The target is a MogA/MoaB family molybdenum cofactor biosynthesis protein from Methanobrevibacter, or possibly one domain of it: MESKTTKEHQNASSKDITCGIITLSDSRSKKEDLSGDYLESEITERYSLKSRLVIKDERQDLLDAINKMVDENIDVILTNGGTGLSVRDITVETVEELFDKKIDGFGEIFRHESYLEIGSGALLSRATAGVYKNSCIFSMPGSPNAVKTACKIIIDELPHIVHHAQK

The starting binder is a nanobody (VHH): QVQLVETGGGSVQAGDSLTLSCAASERIFNIFREGWYRQVPGKEREPVAALLIRLGRTNYADSVEGRFTISRDNAKNTMYLRMSSLKPEDTAVYYCAAYTFSGDADDWGYWGQGTQVTVSS

Predicted structure:
Amino acid sequence: MESKTTKEHQNASSKDITCGIITLSDSRSKKEDLSGDYLESEITERYSLKSRLVIKDERQDLLDAINKMVDENIDVILTNGGTGLSVRDITVETVEELFDKKIDGFGEIFRHESYLEIGSGALLSRATAGVYKNSCIFSMPGSPNAVKTACKIIIDELPHIVHHAQK
Amino acid sequence: QVQLVETGGGSVQAGDSLTLSCAASERIFNIFREGWYRQVPGKEREPVAALLIRLGRTNYADSVEGRFTISRDNAKNTMYLRMSSLKPEDTAVYYCAAYTFSGDADDWGYWGQGTQVTVSS
């Protein structure tokens, strides 16, 4: 079992992580954003939520939102939505152009977990993550099930990931 | 296995008030959001009100803001929707839902079977 001192240090550092949430959707608003509500509830249980935005599926809106959050020294940016294959789906391409370093494992584990849940439909499950300046960005599909899966993978690992990304 | 049951629906006149209740047949753990939705036949189900349990925040559709109030009685494990100043446009089947962090009946949570609210001019 972990020592009491180790648990106390982990708990203390977990409270220092700041997060932002970006929902990309042409249709959703904060009043009816289940996936964003889930992410907010998970984040505020463990960390500090500094900003939450709902924006349209537009490249420039996403760039502006990300850079604003980076300028506010937000440690982790979680985006949901805009990851499909239509011309309106710009999230993956946009964020990957920003990354200084890609966190390949996130997308790989996400599709693995998605495959266990939905089979070969996971071929269409686009998720990506990376380091941009001093922030970590995790982008995932916008469905309620997708954000639940993403949180299962990353939510307890965020302090560790941030620590390494900000060295 | 867990069932949500709506009660309190019925027929009323425009300007009247009704309070809907939503109770679970068993306690549901790890709820992060509860809500009320409504559906007019032939149309999609639309959100009406939501309560983010751990955050203590409420959200309302623009069409009902100021007239409807969502609340929860933890001791009775019951959620309520107080509807005042009812309009004929509020006529619909009203559904309650509870969304959990874990195991869902569909993606997220549990739904009731609905209760009819009819508002006459």

The site is mostly helical, comprising target Leu34, Asp37, Tyr38, Glu40, Ser41, Glu42, Thr44, Glu45, Arg46, Pro144, Asn145 and Lys148, with Arg52 on a strand and Lys30 and Lys31 in a loop. Every structure and binding effect described here is computed, not measured.

Numbering runs sequentially along each chain and follows no antibody scheme. Mutations are always in the binder. Each design is built on and compared with the reference, the best design so far, which is initially the starting nanobody.

Problem 1. Asparagine 30 to aspartate in CDR1 is paired with aspartate 104 to proline in CDR3. Asn30 has no lasting target contact, and Asp104 grazes target Lys148. What happens to predicted affinity?

Solution. It rises, and this design becomes the reference. Asp30 still makes no steady contact and Pro104 only grazes Lys148, but binder Thr100 gains a backbone hydrogen bond to that lysine. Proline may stiffen the loop in a useful shape, though neither mutation can be credited separately.

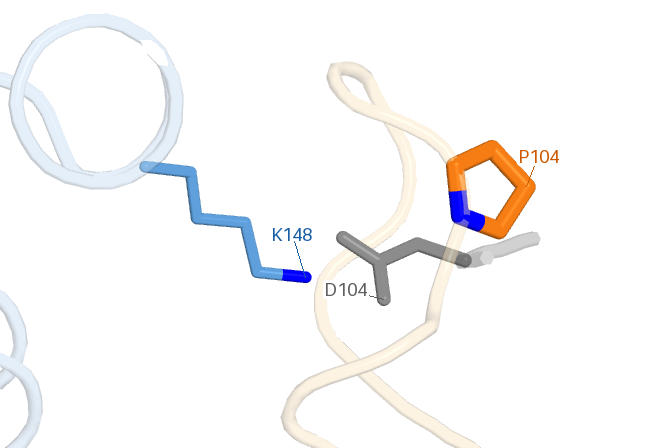
Aspartate 104 to proline beside target Lys148, with the old side chain gray, the new one orange and target residues blue. The close-ups each come from a single predicted structure, whose polar contacts are dashed; the text counts only contacts that most of the models share.

Problem 2. CDR3 Ala105 lightly touches target Glu117 and Asn145. What does alanine 105 to leucine do?

Solution. The nanobody is predicted to bind more tightly, so Leu105 is kept. It forms a backbone hydrogen bond to target Asn145, perhaps because the larger side chain settles the loop against that helix.

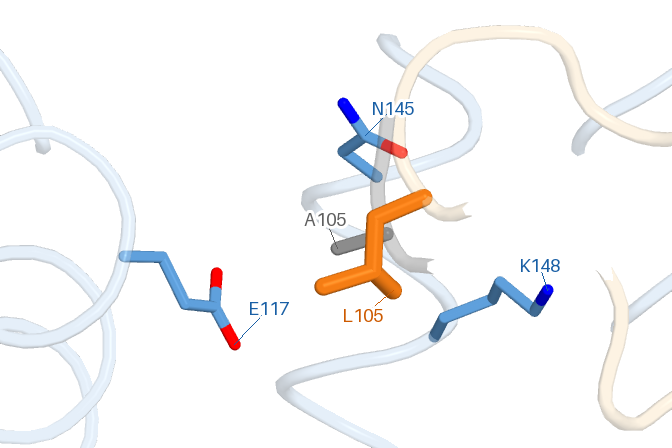
Alanine 105 to leucine, with target Glu117, Asn145 and Lys148.

Problem 3. This design combines arginine 33 to proline (CDR1), leucine 55 to tyrosine (CDR2) and leucine 105 to glycine (CDR3). Arg33 forms salt bridges with target Glu32 and Asp37 and rests against Leu34 and Asp37. Leu55 lies against target Glu40 and Thr44, and Leu105 bonds to Asn145. How does it fare?

Solution. Predicted affinity falls sharply, and the reference stands. The binder cannot be placed reliably, so its new contacts are unknown. Lost charge, added bulk or altered backbone flexibility could each contribute.

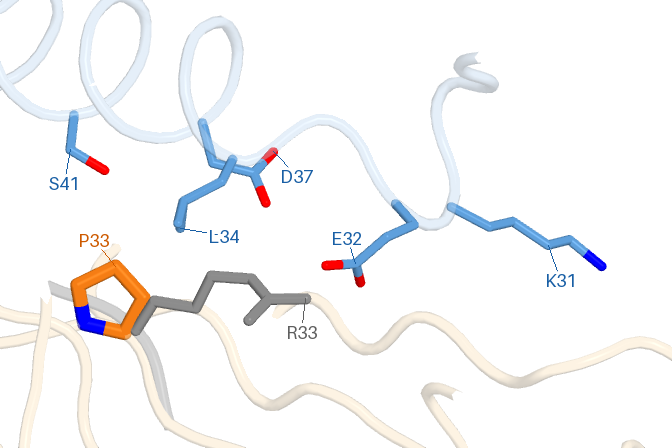
Arginine 33 to proline, overlaid on the earlier pose, with target Lys31, Glu32, Leu34, Asp37 and Ser41.

Problem 4. Leu52 in CDR2 rests against target Asp37. What follows from leucine 52 to arginine?

Solution. The design is predicted to bind more weakly and is dropped. The new arginine keeps the packing, adds a salt bridge to Asp37 and hydrogen-bonds to the backbone of target Lys30. However, it approaches the target's own Arg52, while binder Phe32 loses its packing on Ser41 and binder Arg33 its packing on Asp37. Repulsion and disturbed neighbors probably outweigh the new bonds.

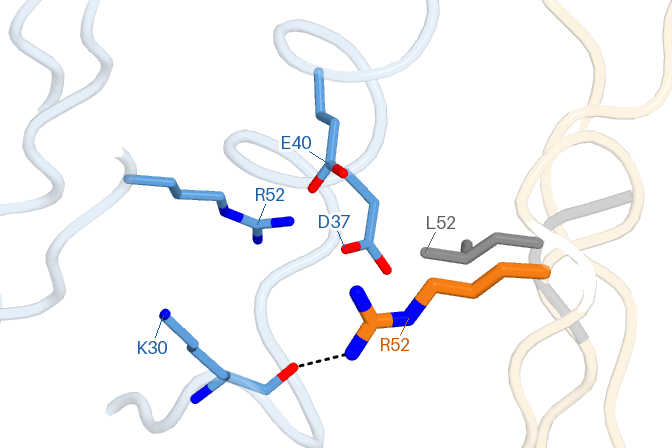
Leucine 52 to arginine, with target Lys30, Asp37, Glu40 and Arg52.

Problem 5. At the same position, facing target Asp37, what is the effect of leucine 52 to valine?

Solution. Predicted affinity falls, leaving the reference unchanged. Valine still touches Asp37, but binder Leu105 loses its hydrogen bond to target Asn145. That loss may matter, though the contacts do not explain how a CDR2 mutation causes it.

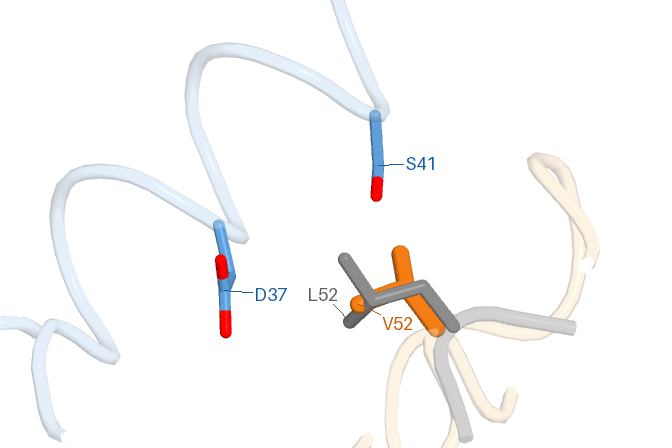
Leucine 52 to valine, with target Asp37 and Ser41.

Problem 6. CDR3 Ser102 just brushes target Lys148. How does serine 102 to arginine compare?

Solution. This design is predicted to bind much more weakly and is set aside. Arg102 also just brushes the lysine. Binder Arg33 gains a hydrogen bond to the backbone of target Lys31, but the Phe32 contact with target Ser41 and the Leu105 bond to target Asn145 disappear. In this setting, the long side chain seems to unsettle existing contacts without securing its own.

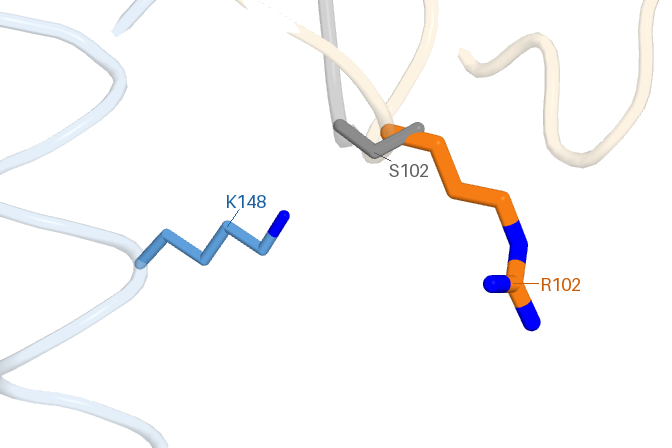
Serine 102 to arginine near target Lys148, with the old binder overlaid on the new pose.

Problem 7. Arginine 33 to tyrosine accompanies tyrosine 99 to tryptophan in CDR3. Both original residues touch target Leu34, and Arg33 also pairs with Glu32 and Asp37. Which way does the prediction move?

Solution. Predicted affinity falls steeply, and neither mutation is kept. Both rings contact Leu34, but the salt bridges are gone. Binder Tyr37 also loses a hydrogen bond to target Glu32, and binder Leu55 leaves Thr44. Extra aromatic bulk may compensate poorly for these losses, but the blame cannot be divided.

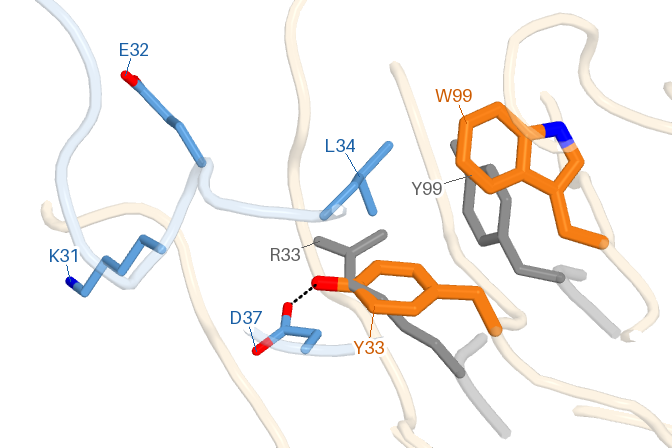
Arginine 33 to tyrosine and tyrosine 99 to tryptophan, with target Lys31, Glu32, Leu34 and Asp37.

Problem 8. Leucine 52 to valine, tyrosine 99 to glutamate and serine 102 to arginine are made together. The original residues touch target Asp37, Leu34 and, faintly, Lys148, respectively. What is the result?

Solution. Predicted affinity rises, and all three enter the reference. The pose shifts: Val52 stays on Asp37, Glu99 has no steady partner, and Arg102 makes a backbone hydrogen bond to Lys148. Binder Arg54 gains packing against target Ser41 and Glu45 and a hydrogen bond to the Ser41 backbone, while binder Arg33 gives up both salt bridges.

Val52 and Arg102 each lowered predicted affinity alone, so their effects depend on context. Glu99 may enable the new pose, but it is never tested by itself.

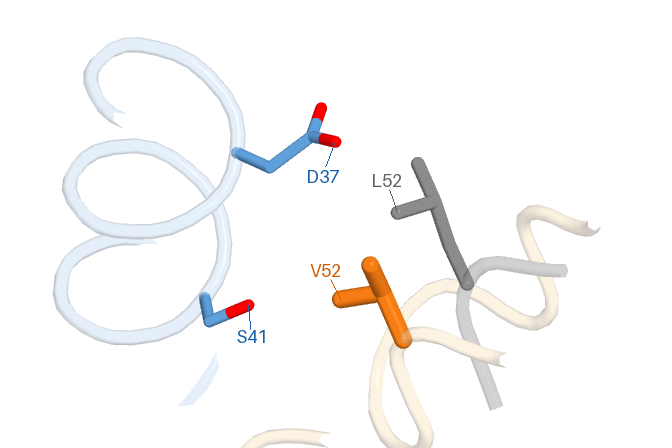
Leucine 52 to valine, with target Asp37 and Ser41.

Problem 9. CDR3 Phe101 lies against target Tyr38, Ser41 and Glu42. What does phenylalanine 101 to glutamate do?

Solution. The nanobody is predicted to bind more weakly, so Phe101 stays. Glutamate gains a backbone hydrogen bond to target Lys148, but loses the ring's packing and puts a negative charge near target Glu42. Binder Arg54 rearranges, forming a salt bridge with Glu42, and binder Phe32 leaves Asp37. This patch appears to suit a nonpolar ring better than an acid.

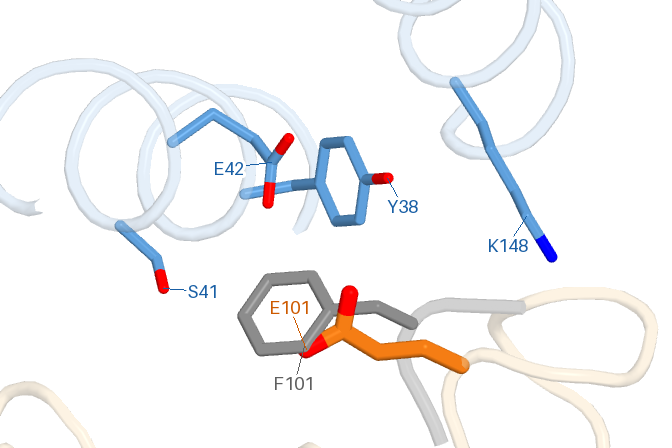
Phenylalanine 101 to glutamate, with target Tyr38, Ser41, Glu42 and Lys148.

Problem 10. Leu55 in CDR2 now touches target Asp37 and Glu40. How does leucine 55 to isoleucine fare?

Solution. Predicted affinity rises, and Ile55 is carried forward. It keeps both contacts and adds target Ser41. The two side chains are the same size, so branching nearer the backbone probably fits this helix face better.

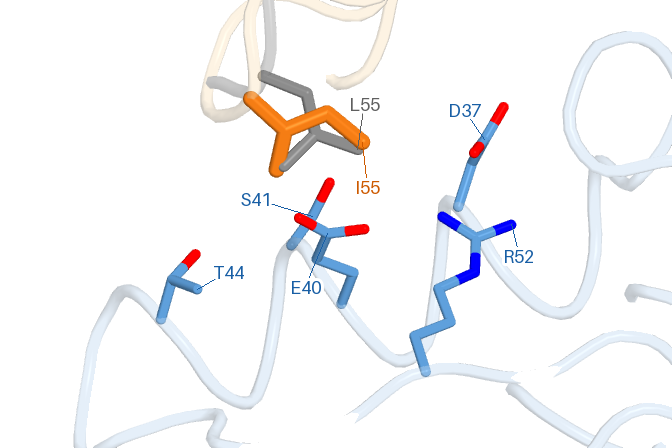
Leucine 55 to isoleucine, with target Asp37, Glu40, Ser41, Thr44 and Arg52.

Problem 11. Leu105 now nestles against target Tyr38, Pro144 and Lys148, with a backbone hydrogen bond to Asn145. What follows from leucine 105 to phenylalanine?

Solution. The design is predicted to bind more weakly, and leucine remains. The ring contacts target Leu34, Pro144 and Asn145, without the hydrogen bond. Target Lys148 trades its bond to binder Arg102 for one to Thr100 and a salt bridge with Glu99, and binder Ile55 leaves Ser41. The ring likely seats CDR3 less well.

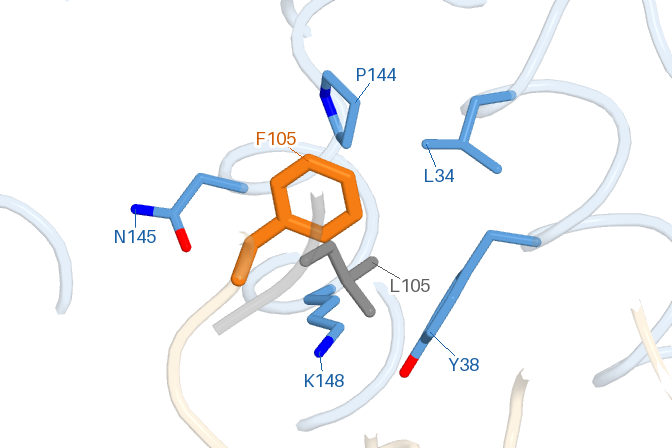
Leucine 105 to phenylalanine, with target Leu34, Tyr38, Pro144, Asn145 and Lys148.

Problem 12. This design combines phenylalanine 32 to tyrosine (CDR1), arginine 54 to tyrosine (CDR2) and glycine 103 to alanine (CDR3). Phe32 covers target Leu34, Asp37, Tyr38 and Ser41. Arg54 bonds to the Ser41 backbone and pairs with Glu45, close to target Arg46. Gly103 makes a backbone hydrogen bond to Lys148. What happens?

Solution. Predicted affinity falls greatly, and the reference holds. No trustworthy pose emerges. An added hydroxyl, a lost charge or a restricted loop could be responsible, and this design cannot distinguish them.

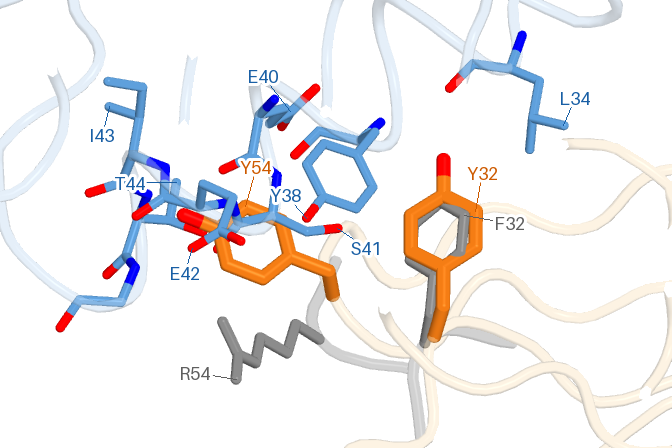
Phenylalanine 32 to tyrosine and arginine 54 to tyrosine, overlaid on the earlier pose, with target residues including Leu34, Tyr38, Ser41 and Glu45.

Problem 13. Arg54 lies along target Ser41 and Glu45, hydrogen-bonding to the first and forming a salt bridge with the second. What does arginine 54 to asparagine do alone?

Solution. The nanobody is predicted to bind far more weakly, so Arg54 stays. Asparagine hydrogen-bonds to both residues and still lies against Ser41, but loses the salt bridge and packing with Glu45. Arginine's charge and reach appear to matter more than any repulsion from target Arg46.

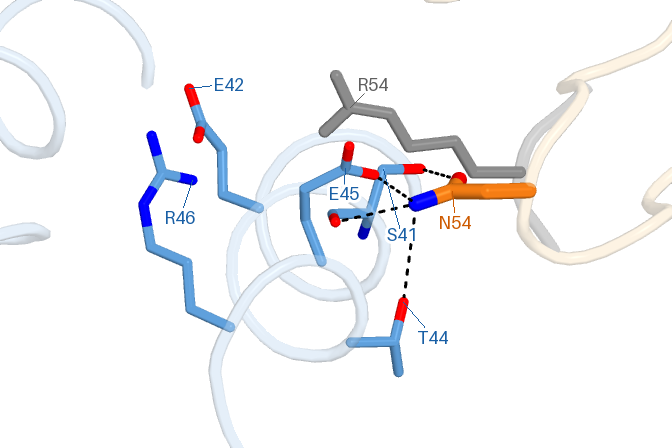
Arginine 54 to asparagine, with target Ser41, Glu42, Thr44, Glu45 and Arg46.

Problem 14. Phenylalanine 29 to leucine in CDR1 comes with leucine 105 to proline. Phe29 has no lasting target contact, while Leu105 touches target Tyr38, Pro144 and Lys148 and bonds to Asn145. How does the pair compare?

Solution. Predicted affinity falls a long way, and both are discarded. Leu29 has no steady partner either, and Pro105 merely rests on Asn145. Target Lys148 again swaps its bond to binder Arg102 for a salt bridge with Glu99. Proline's short ring and missing backbone NH are plausible causes, though Leu29 could also disturb CDR1.

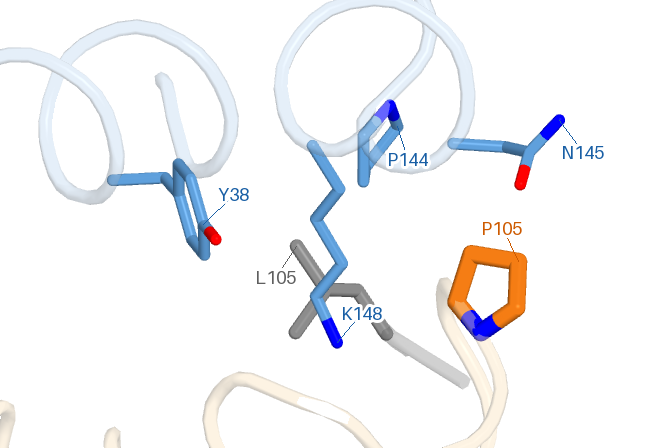
Leucine 105 to proline, with target Tyr38, Pro144, Asn145 and Lys148.

Problem 15. Ile55 sits against target Asp37, Glu40 and Ser41. What is the effect of isoleucine 55 to tyrosine?

Solution. The design is predicted to bind much more weakly, and isoleucine is retained. The binder's position is too uncertain to assign contacts. The ring may be too bulky here, which could also have contributed in design 3.

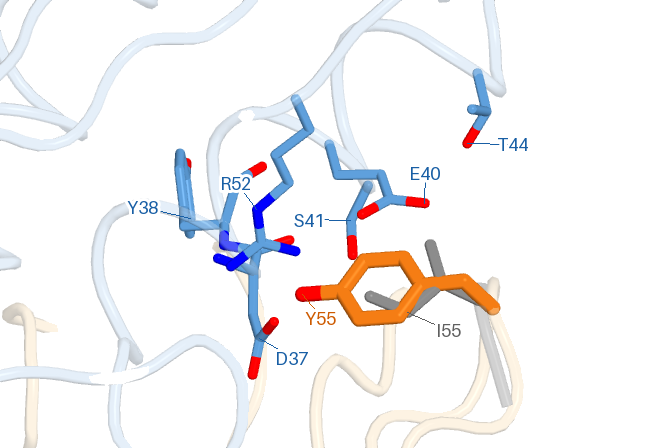
Isoleucine 55 to tyrosine, overlaid on the earlier pose, with target Asp37, Tyr38, Glu40, Ser41, Thr44 and Arg52.

The best overall is design 10, which carries Asp30, Val52, Ile55, Glu99, Arg102, Pro104 and Leu105. It has a confidently modelled interface and is predicted to bind far more tightly than the starting nanobody.

Its sequence is: QVQLVETGGGSVQAGDSLTLSCAASERIFDIFREGWYRQVPGKEREPVAALVIRIGRTNYADSVEGRFTISRDNAKNTMYLRMSSLKPEDTAVYYCAAETFRGPLDDWGYWGQGTQVTVSS

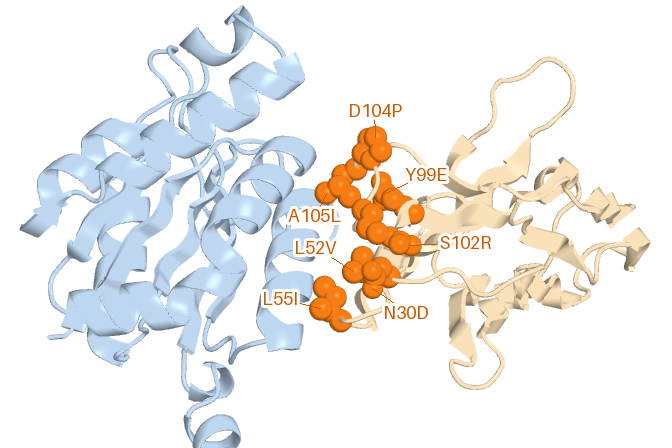
The final complex, with the target pale blue, the binder pale orange and side chains that differ from the start as orange spheres.

The predictions favor nonpolar cover for the target helix around Tyr38 and Ser41, supplied by binder Phe32, Phe101 and a compact, branched Ile55. They favor a long, positive side chain at binder position 54, facing target Glu45. Binder Arg57 also pairs with target Asp37 and Glu40, and framework Glu65 with target Lys31, although neither is tested by mutation.

Near target Pro144, the predictions favor leucine at binder position 105, bonded through the backbone to Asn145, while binder Arg102 and Gly103 make backbone bonds to Lys148. Val52 and Arg102 are favored only as a set with Glu99.

The predictions argue against tyrosine at binder position 55, an acid at 101, asparagine at 54, arginine at 52 and phenylalanine at 105. Across these designs, they favor preserving close packing and backbone hydrogen bonds over adding a salt bridge at their expense.